# Mutating a minibinder against a glutaredoxin family protein

The target was a glutaredoxin family protein from Bacillota.

Target sequence: MVMIHFYTKKACLLCDEAKLMLEFFQDEYDFNVRECDIYTNDLWLEKYQLLIPCVKVNNAILDASQLNWETLRNFLDQYVGNKR

Starting binder: MNIKMSPSTRRTFDRASKSTQRRFVEIYEEAERAAGGDAELFRELMFEAAKEIHKEKKPELFEVLMMFYQSL

Structure prediction before any mutation:
């Protein structure tokens, strides 16, 4: 089962939107989500503060500038596959 | 219908069941009326509606709502 790292923060509308999309697609694709609040880890804040909300699988990343309904579905197709 | 949609959103709307189409139009019209011309309030109301539909486990309607919302 694939683990998606979701880099996020509190009080972030775009992050809330991304979270809802991930929850929806969990019914269609077989993956787990690790929510990574960047303000709880200095390395995450340093690396991701300009990229959130973003989703990462291994070395592949889909950052805030690219993340929407269609790009997330394509990303899941490529890195998770349609398992359900 | 005079609701402006992106091409991909319109395709998804057109493929949806009639009950989903009707419910989407109802949600849109309620939000438009409540917003009274305030574009930011309209966006907020549409997102709140999408959150509610997600909780109600209505995936077809949720997809149309989220695609529409992200095109605003």
């Amino acid at each position: 089962m694939v683990m998606i790292h979701f880099y996020t923060k509190k009080a972030c509308l775009l992050c809330d939107e991304a979270k809802l999309m991930l929850e929806f697609f969990q019914d269609e694709y077989d993956f787990n989500v690790r929510e990574c609040d960047i303000y709880t880890n200095d390395l995450w804040l340093e690396k991701y503060q300009l990229l959130i909300p973003c989703v990462k699988v291994n070395n592949a990343i889909l950052d805030a500038s690219q993340l929407n309904w269609e790009t997330l579905r394509n990303f899941l197709d490529q890195y998770v596959g349609n398992k359900r | 219908m005079n609701i402006k949609m992106s091409p991909s959103t319109r395709r998804t709307f057109d493929r949806a069941s009639k009950s989903t189409q009707r419910r989407f139009v109802e949600i849109y019209e309620e939000a438009e009326r409540a917003a009274g011309g305030d574009a930011e309030l309209f966006r907020e109301l549409m997102f709140e509606a999408a959150k509610e539909i997600h909780k109600e486990k209505k995936p077809e309607l949720f997809e149309v709502l989220m695609m529409f919302y992200q095109s605003l």

All structures and binding effects described here were computed rather than measured, however plausible they appear.

## Design 1: R43V+F47Y+E63R

R43V+F47Y+E63R was predicted to impair binding, so the starting binder remained the parent. Its F47 had rested against target L13, E17 and L20, and its E63 had formed a salt bridge with target R73. Arginine could have turned that attraction into repulsion, but the mutant gave no reliable pose to inspect.

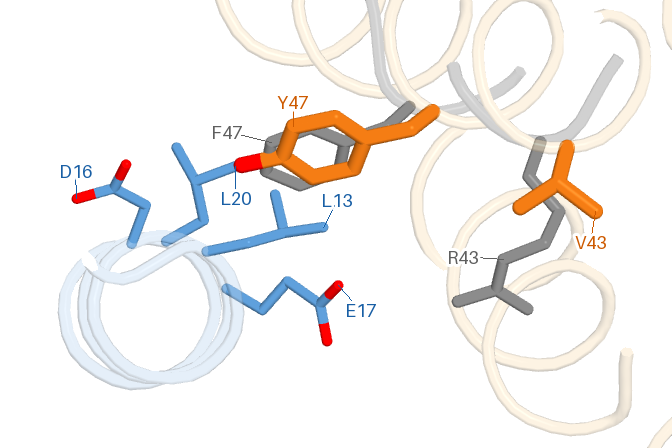
F47Y and R43V near target L13, D16, E17 and L20, with old side chains gray, new ones orange and target residues blue. In every panel, a dashed line is a polar contact in that particular model; some don't hold up in repeat predictions, and the text doesn't count them.

## Design 2: R43V+K51Y+F62W

Predicted affinity fell sharply with R43V+K51Y+F62W. The parent's R43 and K51 only grazed the target, whereas F62, on helix 4, sat against target L20, F24 and W69. Tryptophan may have been too bulky for this hydrophobic patch, although its placement was uncertain.

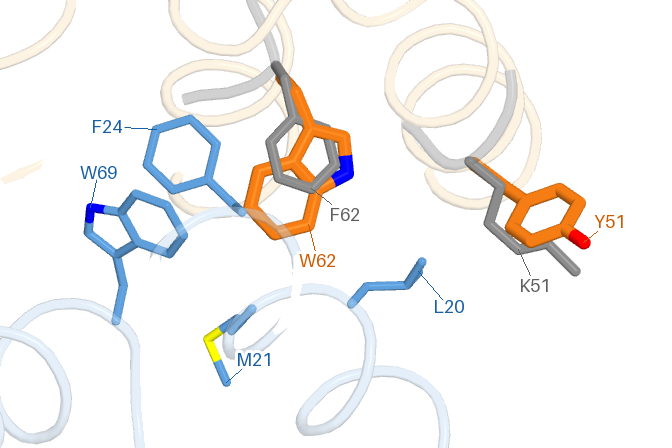
F62W and K51Y beside target L20, M21, F24 and W69.

## Design 3: F47Y+F62V+E63F+Q70V

F47Y+F62V+E63F+Q70V was computed to be strongly unfavorable, and no dependable complex emerged. The binder gave up the F62 ring, the E63 charge and the Q70 amide. Q70 had hydrogen-bonded to the backbone of target W69, something a valine side chain cannot do. Any of these losses could have mattered.

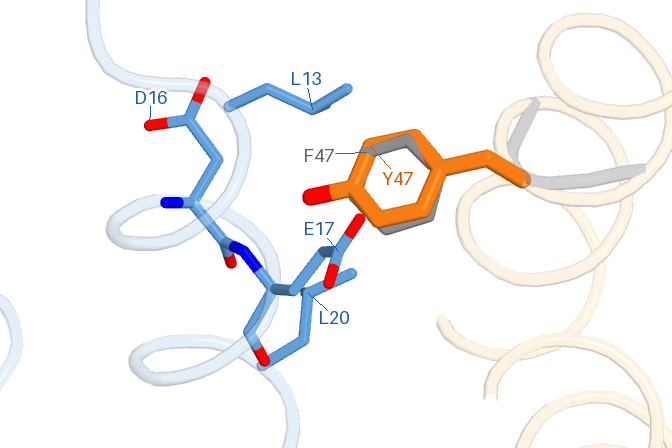
F47Y overlaid on the parent's pose, with target L13, D16, E17 and L20.

## Design 4: S8R+H54F+Q70Y

With S8R+H54F+Q70Y, predicted affinity fell. Binder S8, on helix 1, had hydrogen-bonded to target E70, while H54, on helix 3, had met target L20 and E23. The new contacts were unresolved, but tyrosine may have fitted poorly where binder Q70 had lain against target M21 and N68.

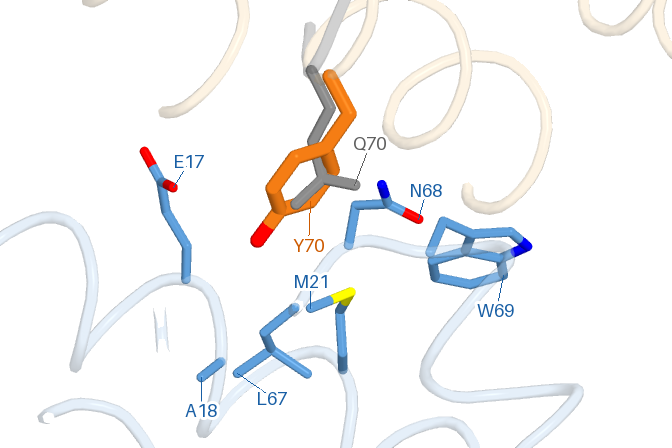
Q70Y with target E17, A18, M21, L67, N68 and W69.

## Design 5: F62M+M66E+Y69F+Q70K

F62M+M66E+Y69F+Q70K was predicted to impair binding severely. All the mutations lay on helix 4. M66E introduced a charge where methionine had covered target M21 and W69, and Y69F removed the hydroxyl from a residue hydrogen-bonded to target E17. Burying a carboxylate is costly, though without a trustworthy pose that explanation remained tentative.

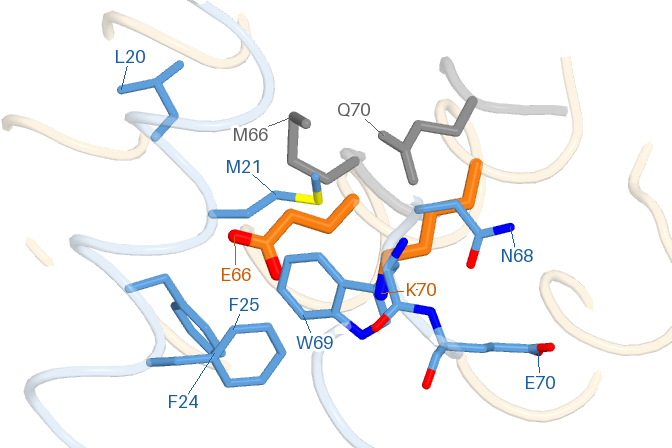
Q70K and M66E overlaid on the parent's pose, with target L20, M21, F24, F25, N68, W69 and E70.

## Design 6: F47I+H54F+E63D+M66I

A large fall in predicted affinity accompanied F47I+H54F+E63D+M66I, and the binder could not be placed reliably. Branched isoleucines may have followed the target surface less well than binder F47 and M66, while the shorter aspartate may have struggled to reach target R73.

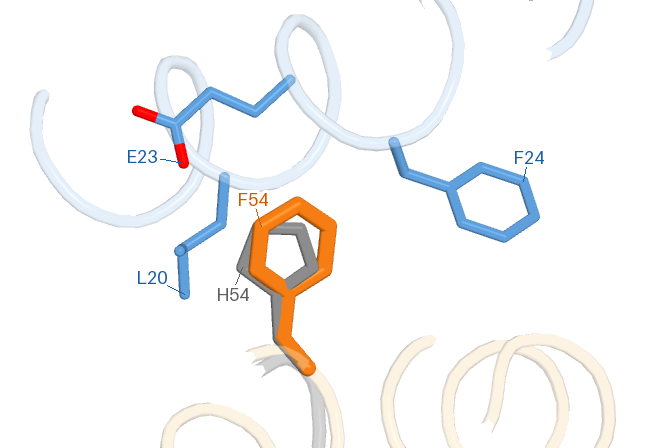
H54F overlaid on the parent's pose, with target L20, E23 and F24.

## Design 7: S8K+M67E+Y69R

S8K+M67E+Y69R was computed to be unfavorable. The new positive charges could in principle have complemented target E70 and E17, but no clear binding mode emerged. M67E replaced a hydrophobic neighbor of target W69 with an acid, possibly too near target E70.

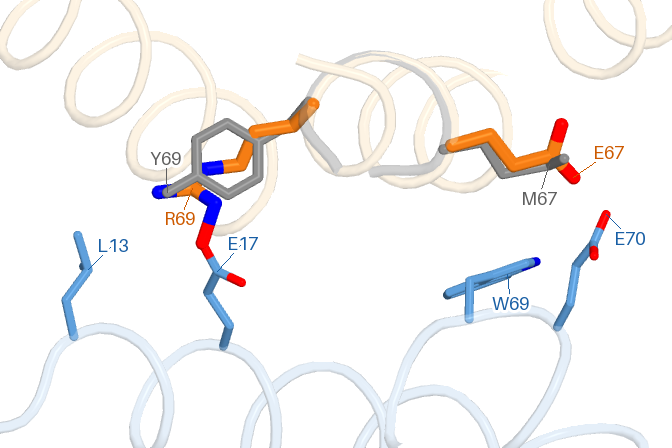
Y69R and M67E beside target L13, E17, W69 and E70.

## Design 8: H54K+K57N+M67E

H54K+K57N+M67E was predicted to impair binding. Binder K57, in a loop, had no persistent target contact, so suspicion fell on the other mutations. Both put charges at positions that had touched nonpolar target residues, L20 and W69 respectively, although the resulting geometry was uncertain.

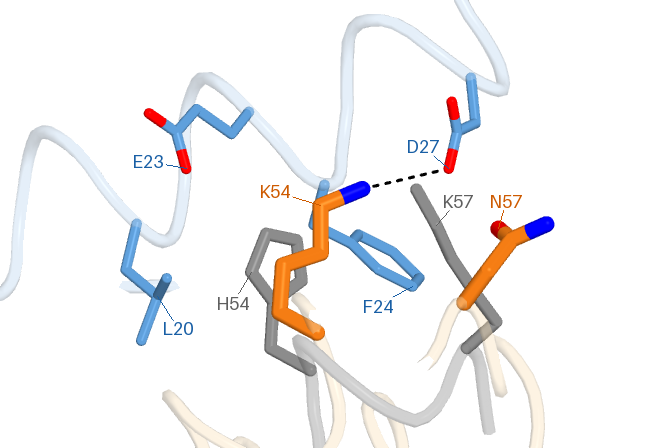
H54K and K57N near target L20, E23, F24 and D27.

## Design 9: F47W+E63D+Y69K

Predicted affinity fell with F47W+E63D+Y69K. The mutations enlarged the ring beside target L13 and L20, shortened the acid facing target R73, and offered a positive charge to target E17. With no credible pose, their effects could not be separated.

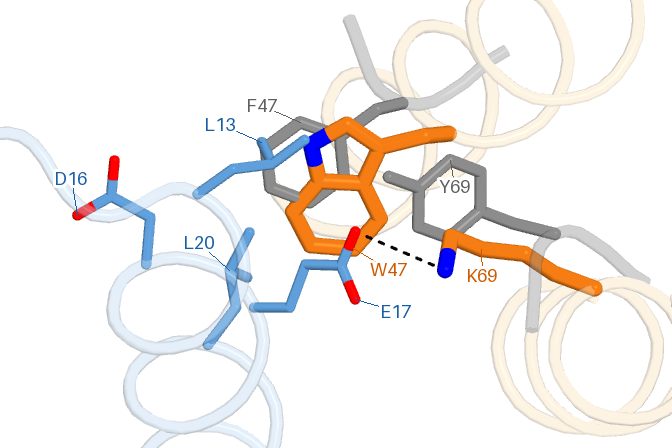
F47W and Y69K with target L13, D16, E17 and L20.

## Design 10: R43H+K51I+H54Y+F62E

R43H+K51I+H54Y+F62E was computed to be highly unfavorable. The complex was poorly defined, but F62E was a plausible cause: glutamate could hardly replace a phenyl ring against target L20, F24 and W69. The accompanying helix 3 mutations may also have contributed.

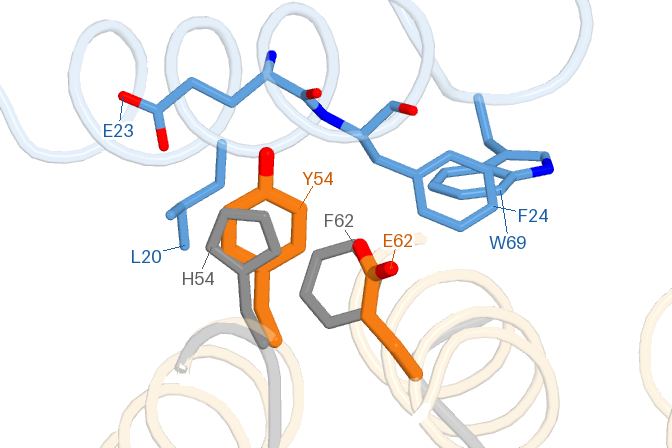
H54Y and F62E overlaid on the parent's pose, with target L20, E23, F24 and W69.

## Design 11: R10Q+E63Q+M67E+Y69R

R10Q+E63Q+M67E+Y69R was predicted to impair binding and left the binder's position in doubt. Binder R10 had made no lasting target contact. E63Q removed the charge paired with target R73, while M67E again sacrificed a methionine beside target W69, perhaps loosening the packing around that ring.

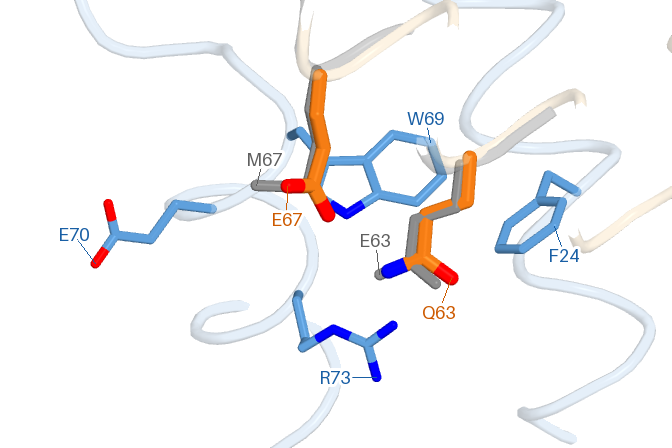
E63Q and M67E near target F24, W69, E70 and R73.

## Design 12: F47I+F62D+E63W

With F47I+F62D+E63W, predicted affinity fell steeply. The binder lost both phenyl rings that had met target L20, along with the acid facing target R73. Aspartate probably suited the hydrophobic patch poorly, though no firm pose supported this reading.

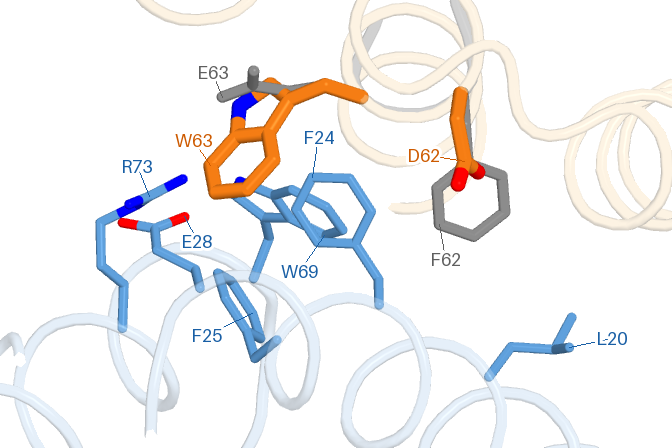
E63W and F62D overlaid on the parent's pose, with target L20, F24, F25, E28, W69 and R73.

## Design 13: S8Y+K51L+H54V+Q70K

S8Y+K51L+H54V+Q70K was computed to be strongly unfavorable, leaving the starting binder still the parent. The new contacts could not be established. Valine may have been too short to reach target L20 and E23, and the hydrogen bonds of binder S8 and Q70 may have been lost.

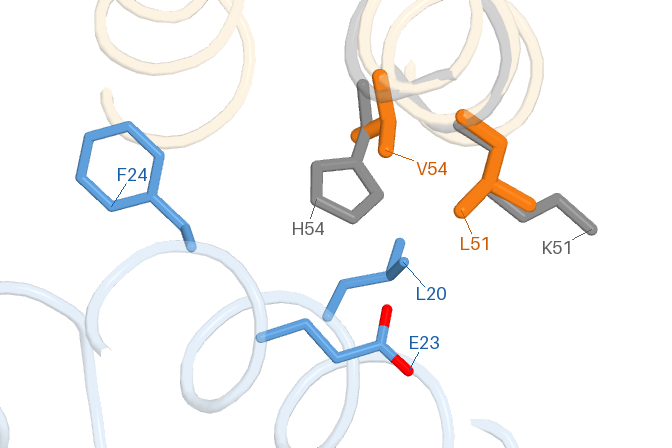
H54V and K51L overlaid on the parent's pose, with target L20, E23 and F24.

## Design 14: R22K+H54F+E63Q+Y69R

R22K+H54F+E63Q+Y69R was predicted to improve binding greatly, and this design became the parent. Binder F54 kept histidine's contacts with target L20 and E23 and also reached F24, extending the cover over the hydrophobic patch. Binder R69 formed a salt bridge with target E17 in place of tyrosine's hydrogen bond and packing. Binder Q63 lost the salt bridge to target R73 but stayed against W69.

Elsewhere, binder M66 and M67 gained contacts with target E17 and E70, respectively, while position 22, on helix 2, still made no stable target contact. H54F, E63Q and Y69R had each appeared in unfavorable designs, so the gain may have depended on their combination or on the absence of harmful companions.

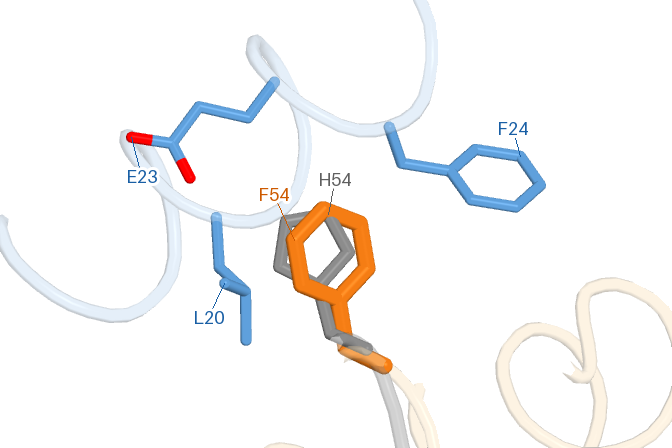
H54F beside target L20, E23 and F24.

## Design 15: S8N+F47W+F54W+Q63K

Relative to the new parent, S8N+F47W+F54W+Q63K sharply lowered predicted affinity. Binder W47 added a contact with target L13, and binder W54 hydrogen-bonded to target E23 but left L20. Binder K63 reached target F24, yet brought its positive charge close to target R73. Binder N8, like the serine before it, only brushed target E70.

Meanwhile, binder F62, M66 and M67 lost their packing against target W69, M21 and E70, respectively. The larger rings and charge repulsion may have displaced helix 4, costing more than the new contacts returned.

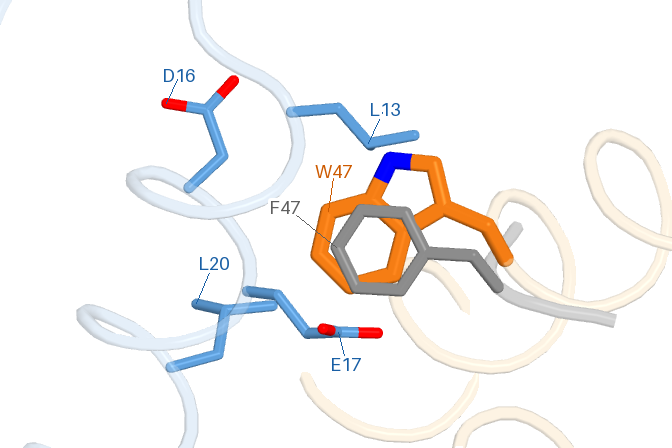
F47W near target L13, D16, E17 and L20.

## Design 16: R10Q+L41A+A50I

Predicted affinity rose with R10Q+L41A+A50I, and these mutations were carried into the parent. Binder I50, on helix 3, lightly touched target L20, which alanine had not steadily reached. Positions 10 and 41 lacked stable target contacts before and after. Binder Q70 gained a hydrogen bond to target E17 and lost its packing on M21. These small shifts did not clearly explain the gain.

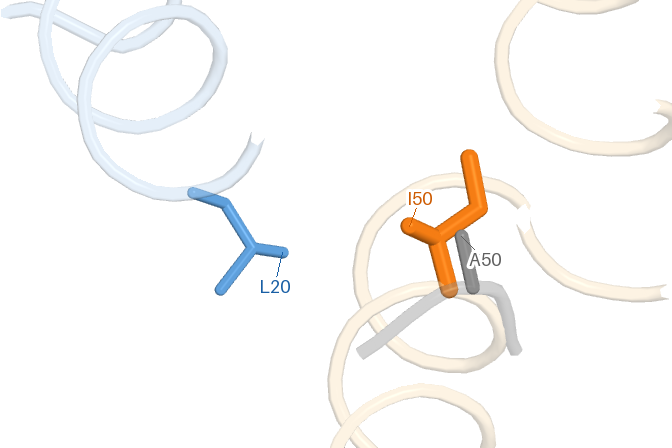
A50I beside target L20.

## Design 17: F54K+F62L+Q63I+M66Y

F54K+F62L+Q63I+M66Y was predicted to impair binding severely, and the parent was retained. The mutations removed both rings that had covered target L20 and F24, and put a rigid tyrosine where methionine had fitted against target E17, M21 and W69. Disrupted hydrophobic packing seemed likely, although no reliable complex was obtained.

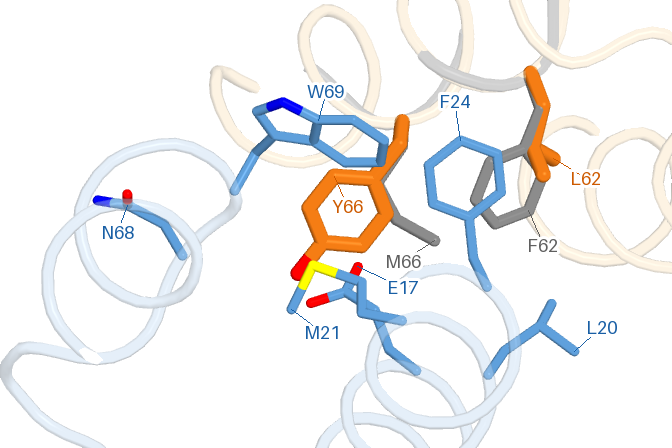
M66Y and F62L overlaid on the parent's pose, with target E17, L20, M21, F24, N68 and W69.

## Final binder: R10Q+R22K+L41A+A50I+H54F+E63Q+Y69R

Design 16 was the best overall, with a confidently modelled interface and predicted binding far better than that of the starting binder.

Final sequence: MNIKMSPSTQRTFDRASKSTQKRFVEIYEEAERAAGGDAEAFRELMFEAIKEIFKEKKPELFQVLMMFRQSL

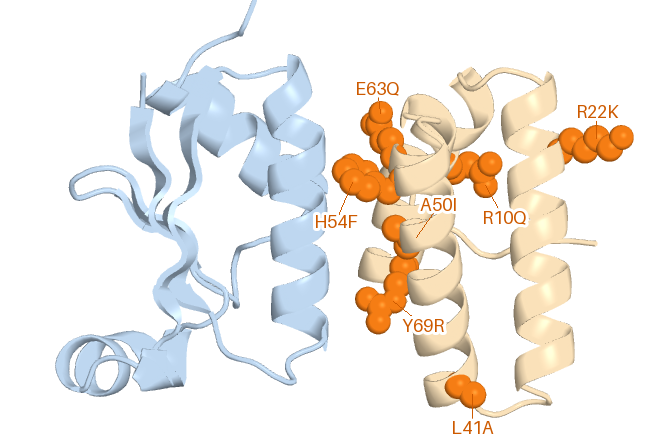
The final complex, with the target pale blue, the binder pale orange and side chains differing from the start as orange spheres.

## What the predictions favored

The predictions favored a hydrophobic face on binder helices 3 and 4, laid over target L20, M21, F24 and W69. It comprised phenylalanines at 47, 54 and 62 and flexible methionines at 66 and 67, supported by P59 and Q63. Polar binder residues completed the interface: R69 paired with target E17, and Q70 hydrogen-bonded to both that glutamate and the backbone of target W69.

Because mutations always came in groups, preferences at single positions remained inferences. Every design replacing binder F62 was computed to be strongly unfavorable, and none replacing F47, M66, M67 or Q70 improved on its parent. The predictions thus favored preserving those side chains while avoiding charges within the hydrophobic face, tryptophan in place of its phenylalanines, and a positive residue at binder position 63, near target R73.